# Side-chain swaps in a minibinder against a bacterial TetR-type protein

The binder covers a largely helical surface in the C-terminal part of a bacterial HTH TetR-type domain-containing protein. This surface mixes methionine, leucine and aromatic side chains with small glycines and serines and a few polar amides. All structures and outcomes described here are predicted by computation, and none has been measured.

Target sequence: MSKKEELMKFALELFAKEGYDNVGVQKIVDSAGVKKPTLYHYFRSKEGLINAILTEKFLPFLDELAKISDYKGDIVLTLEKIMFCYFKFAKENSDFYRLILNHAYSPEKSQTYKSTMEYHTKQHMLIEKMFLEAEKQHGNMRGRSRMYTFSFMGMINSGISYYFYTKDEKDISEESARQLCRQFMYGIFS

Starting binder, 64 residues: MDEILKKASKISSDEGSVLVYAPYLREAFLEFVKEKGLEEEALKDPKSFVKVFFAWMKSLLNSS

Here is the predicted structure of the unmutated complex.
Amino acid sequence: MSKKEELMKFALELFAKEGYDNVGVQKIVDSAGVKKPTLYHYFRSKEGLINAILTEKFLPFLDELAKISDYKGDIVLTLEKIMFCYFKFAKENSDFYRLILNHAYSPEKSQTYKSTMEYHTKQHMLIEKMFLEAEKQHGNMRGRSRMYTFSFMGMINSGISYYFYTKDEKDISEESARQLCRQFMYGIFS
Amino acid sequence: MDEILKKASKISSDEGSVLVYAPYLREAFLEFVKEKGLEEEALKDPKSFVKVFFAWMKSLLNSS
């Protein structure tokens, strides 16, 4: 593992455990066994470091999300694939997802908040596009795609938060994703 | 029940997004709250609201 990768790894762990604002550059470099100039060489700032972490985690995830959210005529299957994609991502990247959930609800605190919002906007755009395609074949969905996007994203993140609360693997499984998606579908089509 | 929905909308949280933007899920949640007698707990503070919401999620995941 390179020094750059080690810095990102230790920074993420500290940010998730202690909170972004409570973690100074000195603690990060001490954890990685390097000096501050090394961190500034790679990232230019603490803000540059967190933005590098966001990019490393979100770009591959967004590529996958774009593929599985491409609507092909089965809204239930598509929603299940999306929710399980998120569940898998959150399980494999628990420290990152905990960090993201905290920042998603922090008011205008920093460039970190702004960068996180850009990635959230991309996610919403992909999912809303899926709902807009689905409404062409389901007239009762017309005009509601943004509401469905917000509520579906809310259900995904609530499910992940619930898993973080219970620490029970059954709550982040493919089956739990199907169960939540079925409840969501009853909630919007009833 | 309107107060529960007002708390949900002020909690800039994912639970709030579910209840504000999914009317039938909102109705199911409010029915659960009434059935379990959790109205006061849901209105107490934001932490208690989230715990009530998690109890509802548990019921959804434990359904056959």
């Amino acid at each position: 593992m390179s020094k750059k990768e080690e810095l990102m790894k230790f920074a993420l762990e500290l940010f998730a455990k202690e909170g972004y604002d409570n973690v100074g550059v000195q603690k990060i470099v001490d954890s990685a066994g390097v000096k501050k100039p090394t961190l500034y060489h790679y990232f230019r700032s603490k803000e540059g470091l967190i933005n590098a972490i966001l990019t490393e985690k979100f770009l591959p995830f967004l590529d996958e999300l774009a593929k599985i959210s491409d609507y092909k005529g089965d809204i239930v299957l598509t929603l299940e694939k999306i929710m399980f994609c998120y569940f898998k991502f959150a399980k494999e990247n628990s420290d990152f997802y905990r960090l993201i959930l905290n920042h998603a609800y922090s008011p205008e605190k920093s460039q970190t908040y702004k960068s996180t919002m850009e990635y959230h906007t991309k996610q919403h755009m992909l999912i809303e596009k899926m709902f807009l395609e689905a409404e062409k074949q389901h007239g009762n969905m017309r005009g509601r795609s943004r509401m469905y996007t917000f509520s579906f994203m809310g259900m995904i993140n609530s499910g992940i938060s619930y898993y973080f609360y219970t620490k029970d693997e059954k709550d982040i499984s493919e089956e739990s994703a199907r169960q939540l998606c079925r409840q969501f579908m009853y909630g919007i089509f009833s | 029940m309107d107060e529960i929905l007002k708390k949900a909308s002020k909690i800039s949280s994912d639970e709030g997004s579910v209840l504000v933007y999914a009317p039938y899920l909102r109705e199911a949640f409010l029915e659960f709250v009434k059935e379990k007698g959790l109205e006061e707990e849901a209105l107490k503070d934001p932490k208690s609201f989230v715990k009530v919401f998690f109890a509802w999620m548990k019921s959804l995941l434990n359904s056959s």

In the starting model, binder helix 2 sets Asp14, Val18 and Tyr21 along the target stretch from Met147 to Asn157. Tyr24 and Leu25 of helix 3 lie near target Gly187, while helix 5 spans target Ser158 to Tyr165 and Ser176 to Gln183. Every residue numbered above 100 belongs to the target. Each variant is made from the best design so far and compared with it.

## K10P

Predicted affinity following K10P turns out far lower. Binder Lys10, in helix 1, makes no steady contact with the target, yet the variant cannot be placed reliably. Proline lacks a backbone amide hydrogen and may disturb the helix in this sequence, although the contacts themselves offer no explanation.

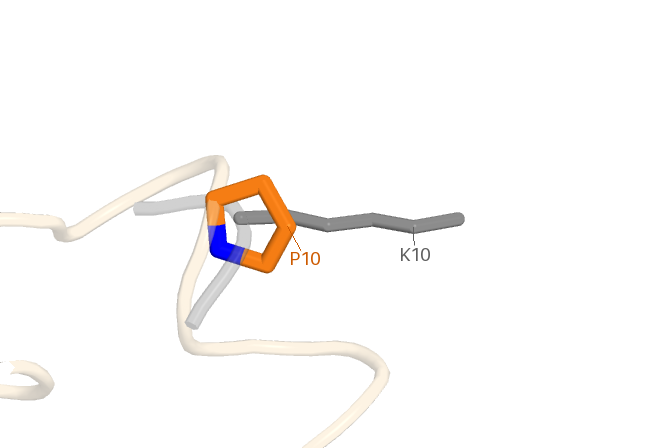
K10P with the variant laid onto the earlier pose, the old side chain gray and the new one orange; target residues, blue in close-ups, are too distant to appear. Throughout, dashed lines are the polar contacts of just the one model drawn; a bond that most other predictions lack is treated as absent in the text.

## L60E

L60E is evaluated for its effect on binding, and the computed call is strongly unfavorable. Binder Leu60, in helix 5, rests against target Gln183, whereas the glutamate variant has no dependable binding position. A charge is probably costly where leucine supplied a nonpolar surface.

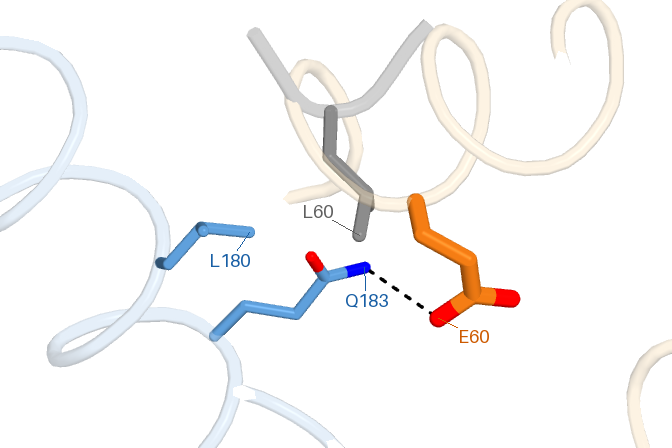
L60E beside target Leu180 and Gln183.

## A22N

With A22N, the binder is predicted to outperform the starting design. Loop residue Ala22 grazes target Ser151, and asparagine also brushes Phe184. Binder Tyr24 trades target Ile188 for Tyr186, and Leu25 gains Gln183, so the benefit may come from a reseating of helix 3. A22N is carried forward.

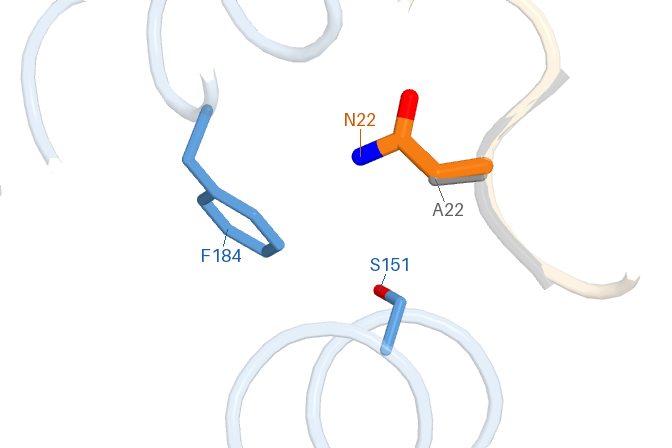
A22N beside target Ser151 and Phe184.

## E15A

The model says E15A strengthens the interface. Both glutamate and alanine at this helix 2 position only skim target Ser158, while distant binder Ser63 gains a hydrogen bond to Gln183. Alanine favors helices and removes a charge from the interface edge, either of which could help. The best design so far now carries A22N+E15A.

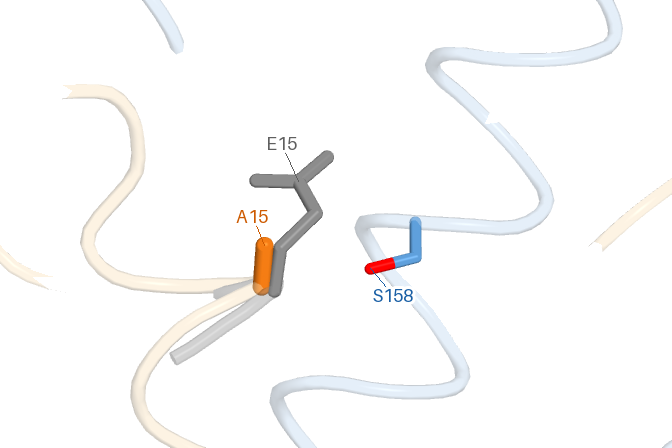
E15A beside target Ser158.

## S13A

Modelled affinity following S13A is essentially unchanged. Neither serine nor alanine at this helix 2 position keeps a steady hold on the target, consistent with the neutral result. The swap is not adopted here.

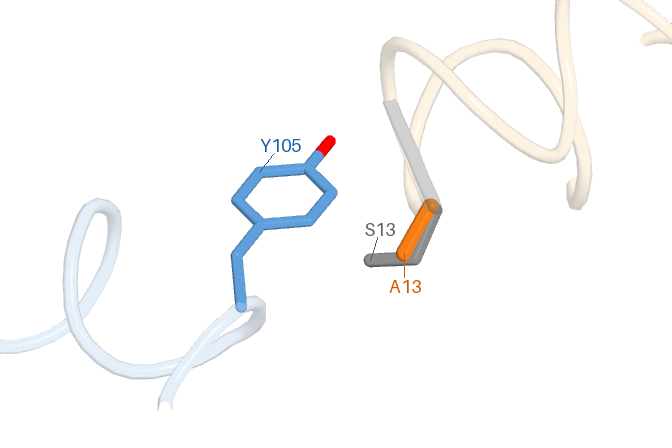
S13A with target Tyr105.

## A28K

For A28K, the predicted effect on binding is neutral. Binder position 28, in helix 3, stays clear of the target before and after, so the added charge presumably sits in solvent. Ala28 remains.

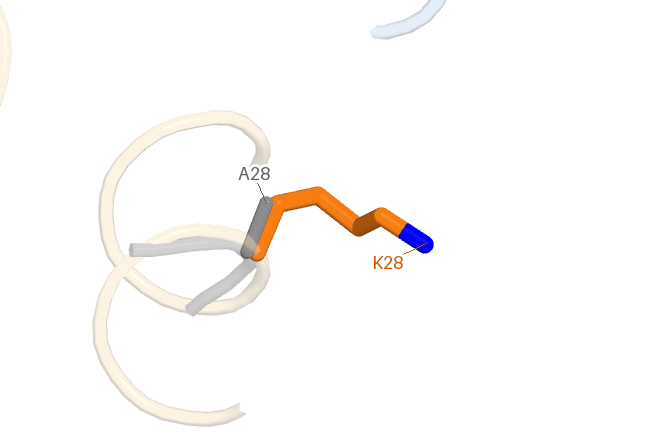
A28K, with no target residue near enough to draw.

## S63H

With S63H, the binder is expected to underperform the best design so far by a wide margin. Ser63, in the binder's terminal loop, hydrogen-bonds to target Gln183, and the histidine variant yields no trustworthy pose. The larger ring may fit poorly here, but that is only an inference.

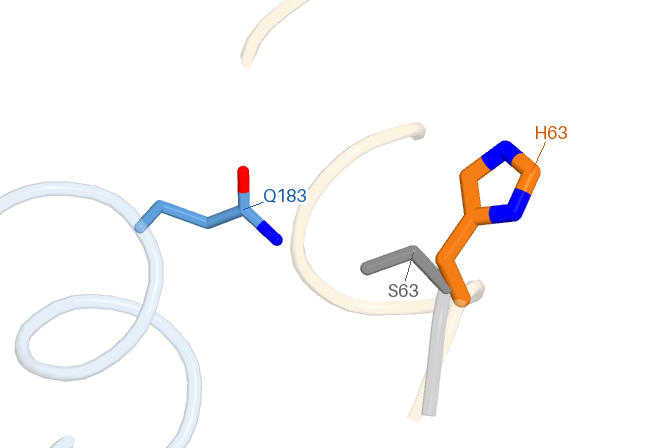
S63H beside target Gln183, with the variant laid onto the earlier pose.

## K10P+G16L+P46D

The model says K10P+G16L+P46D leaves binding about as strong as before. None of the original residues engages the target steadily. Pro10 now meets target Asn102 and Tyr105, while Leu16 in helix 2 and Asp46 in helix 5 remain free. Binder Asp14 loses Gly154, Lys58 loses Tyr162, and Ser63 loses its hydrogen bond.

Pro10 is therefore tolerated in this company, though the contacts do not show which partner swap compensates. The Ser63 bond also appears dispensable. These swaps are not kept.

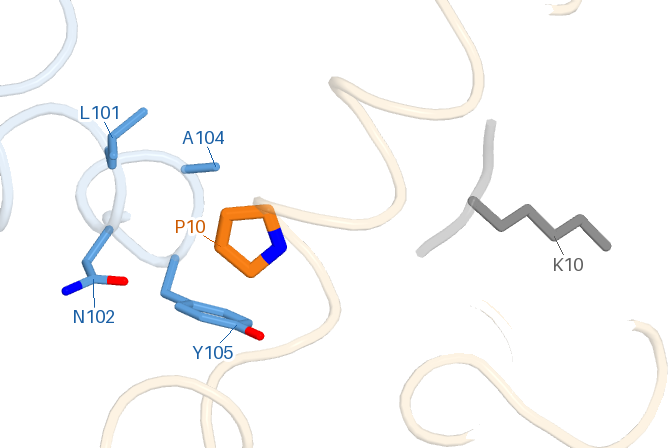
K10P with target Leu101, Asn102, Ala104 and Tyr105, the old binder laid onto the new pose.

## K58Y+L61T+S63L

Predicted affinity following K58Y+L61T+S63L drops steeply. In binder helix 5, Tyr58 keeps the contact that lysine made with target Tyr162. Leu61 had touched Tyr162, Ser176 and Leu180 and formed a backbone hydrogen bond to Gln179, but threonine only lies against Gln179 and Leu180. Leu63 replaces the hydrogen bond to Gln183 with a glancing contact. The shorter reach at position 61 is a plausible cause, but the swaps cannot be judged separately.

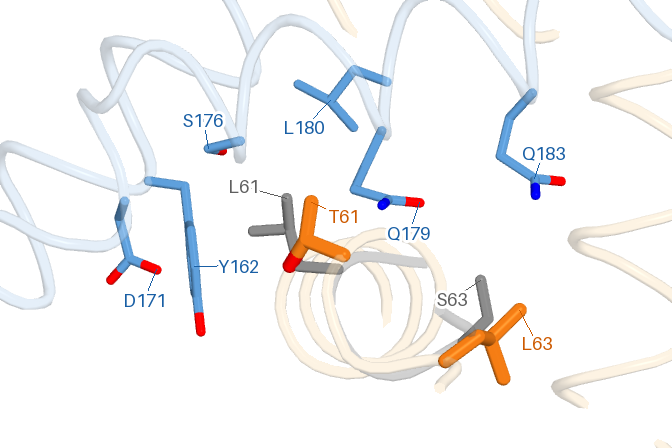
L61T and S63L with target Tyr162, Asp171, Ser176, Gln179, Leu180 and Gln183.

## Y21A

The computed verdict on Y21A is strongly unfavorable for binding. Binder Tyr21, in helix 2, lies against target Met147 and Phe150, whereas alanine hardly reaches them or Ser151. Binder Ser17 picks up Phe150, but Asp14 loses Gly154 and Leu61 loses its backbone bond to Gln179. A methyl group probably cannot cover this hydrophobic patch as the ring does.

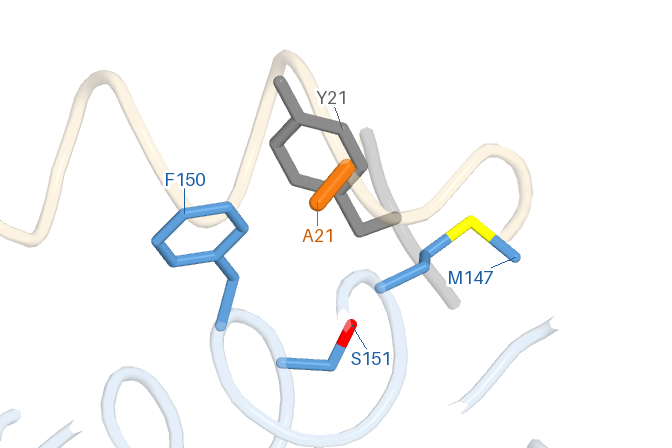
Y21A beside target Met147, Phe150 and Ser151.

## N22G

With N22G, the binder is predicted to perform like the best design so far. Asn22 lightly touches target Ser151, Phe184 and Gly187, and glycine retains only the touch on Ser151. Binder Ser12 gains contact with target Tyr105, including a hydrogen bond. The asparagine side chain thus seems inessential, though it stays in the design.

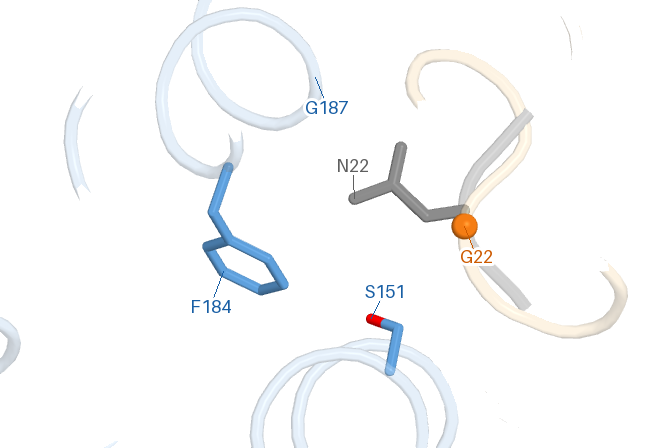
N22G beside target Ser151, Phe184 and Gly187.

## D14G

The model says D14G weakens the interface. Binder Asp14, in helix 2, sits against target Gly154 and Asn157 and hydrogen-bonds to the latter. Glycine merely grazes Gly154 and Ser158. Loss of the polar bond and the surrounding contact likely accounts for the decline.

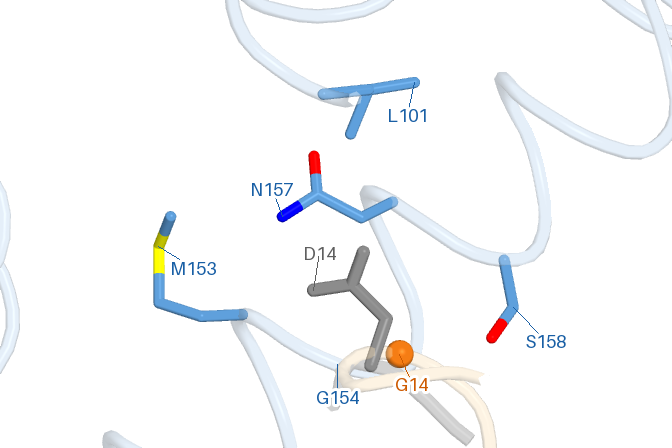
D14G with target Leu101, Met153, Gly154, Asn157 and Ser158.

## D14A+A15P+N22V

Computed affinity following D14A+A15P+N22V turns out far lower. Ala14 still meets target Gly154 and Asn157 but forms no hydrogen bond. Pro15 skims Ser158 as alanine did, and Val22 settles against Gly187. Binder Tyr21 loses Phe150, and Leu25 loses Met155 and Phe184. Proline within helix 2, the missing bond and a branched loop residue could each contribute.

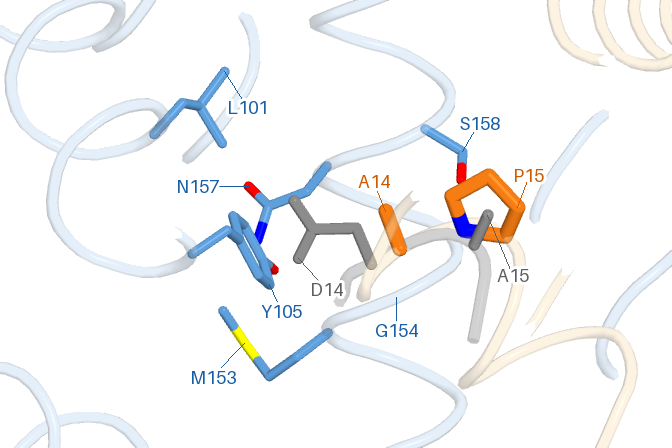
D14A and A15P with target Leu101, Tyr105, Met153, Gly154, Asn157 and Ser158.

## D14M

The predicted effect of D14M on binding is unfavorable. Methionine reaches target Asn157, Ser158 and Ser161 but gives up Gly154 and the hydrogen bond. Since both glycine and methionine fall short, this polar spot appears to reward aspartate's hydrogen bonding more than bulk.

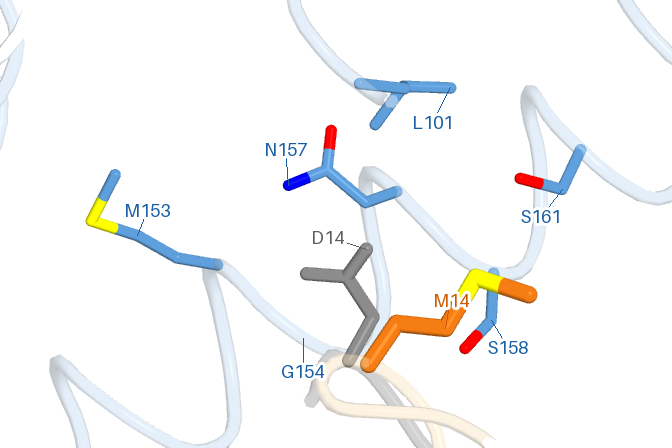
D14M with target Leu101, Met153, Gly154, Asn157, Ser158 and Ser161.

## A15T+Y21M+K58L

With A15T+Y21M+K58L, the binder is predicted to trail the best design so far by a long way. The swaps replace the residues facing target Ser158, the Met147 and Phe150 patch, and Tyr162, respectively. No reliable complex emerges, so the new contacts are unknown. Losing the Tyr21 ring fits the Y21A result, but the blame cannot be assigned to one swap.

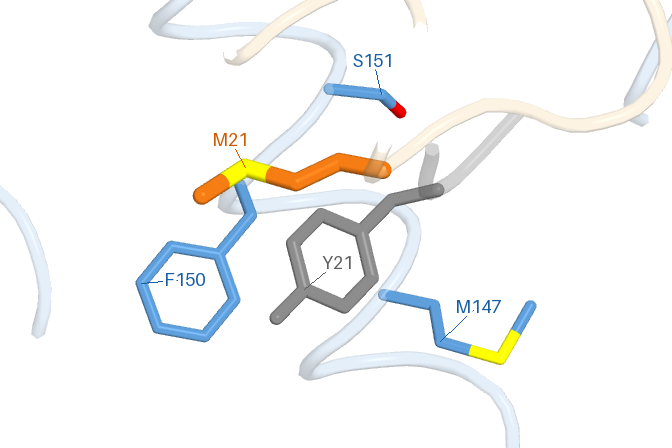
Y21M beside target Met147, Phe150 and Ser151, with the variant laid onto the earlier pose.

## K58V

The model says K58V greatly weakens the interface. Valine still touches target Tyr162, as lysine did, but binder Met57 loses that ring and Leu25 loses Phe184. Short, β-branched valine may unsettle helix 5. The tyrosine and leucine variants also fare poorly, albeit alongside other swaps, suggesting that lysine's long, flexible, charged side chain suits this site.

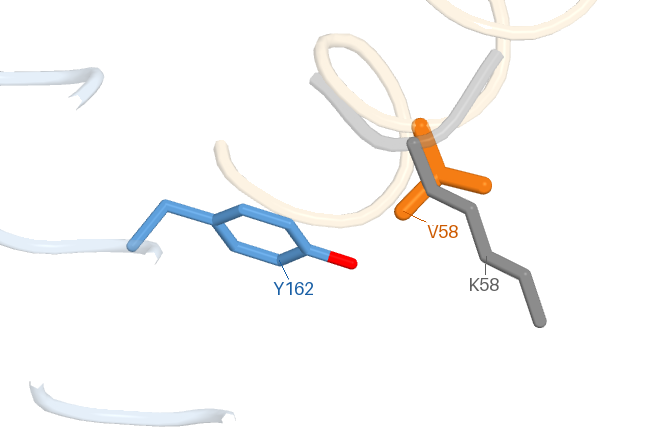
K58V beside target Tyr162.

## V18T

Modelled affinity following V18T falls sharply. Binder Val18, in helix 2, nestles against target Gly154 and Met155. Threonine keeps the Met155 contact and hydrogen-bonds to the backbone of both residues, while binder Asp14 loses Gly154 and Leu25 loses Phe184. The side chains are similar in size, so the site probably prefers a methyl to a hydroxyl, despite the new bonding.

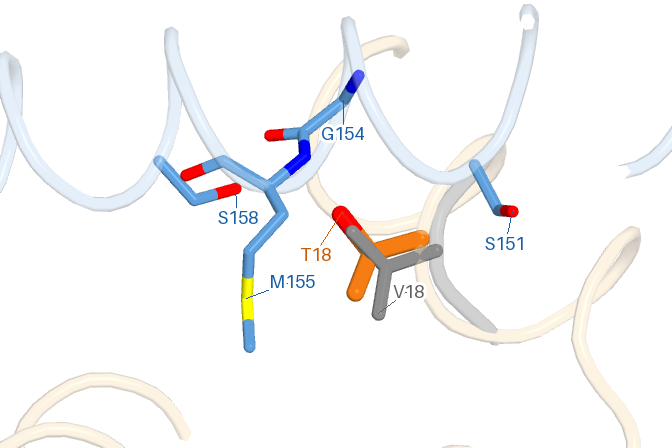
V18T with target Ser151, Gly154, Met155 and Ser158.

## K7N+S13A+N22S

K7N+S13A+N22S is evaluated for its effect on binding, and the computed call is favorable. Binder positions 7, in helix 1, and 13 have no steady target contact before or after. Ser22 keeps light contact with target Ser151 and Gly187 and releases Phe184. These small differences do not explain the gain. S13A was neutral alone, and neither other swap is isolated. All three are carried forward.

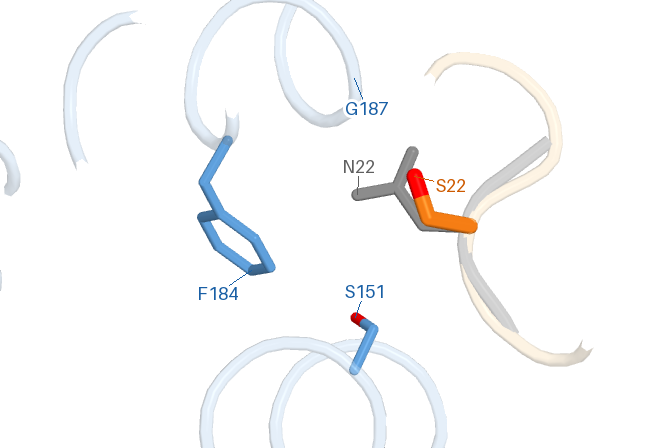
N22S beside target Ser151, Phe184 and Gly187.

## The final design

The last variant is the best overall. It differs from the start by K7N+S13A+E15A+A22S, is predicted to bind far better, and has a confidently modelled interface.

Final sequence: MDEILKNASKISADAGSVLVYSPYLREAFLEFVKEKGLEEEALKDPKSFVKVFFAWMKSLLNSS

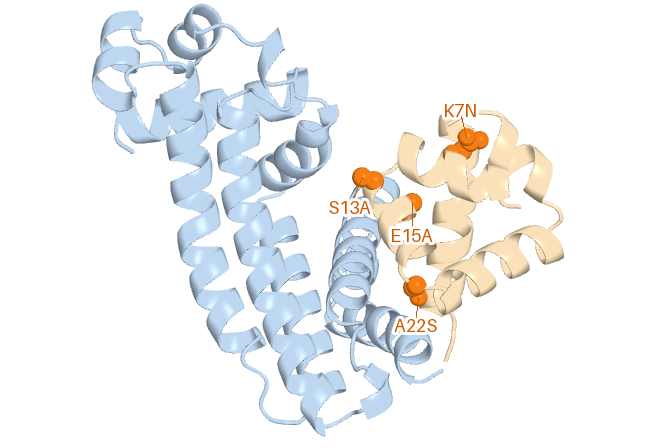
The final complex, with the target pale blue, the binder pale orange and side chains that differ from the start as orange spheres.

## What this target wants from a binder

The predictions favor an aspartate at binder position 14 to hydrogen-bond with target Asn157, a nonpolar valine at 18 over Gly154 and Met155, and a large aromatic side chain at 21 over Met147 and Phe150. In helix 5, they favor lysine at 58 beside Tyr162 and leucine at 60 against Leu180 and Gln183.

Leu61, between target Tyr162 and Leu180, also looks worth keeping, although it is changed only in combination. Binder Tyr24, Leu25, Phe53, Phe54 and Met57 complete the largely hydrophobic interface but are untested.

The modelled gains arise at or beyond the interface edge, in designs with alanine at 15 and asparagine or serine at 22. The predictions argue against adding polarity at 18 or negative charge at 60, removing the ring at 21, replacing Asp14, or placing valine at 58 or histidine at 63. Proline in helices 1 and 2 is risky, with a predicted cost that, at position 10, depends on the rest of the sequence.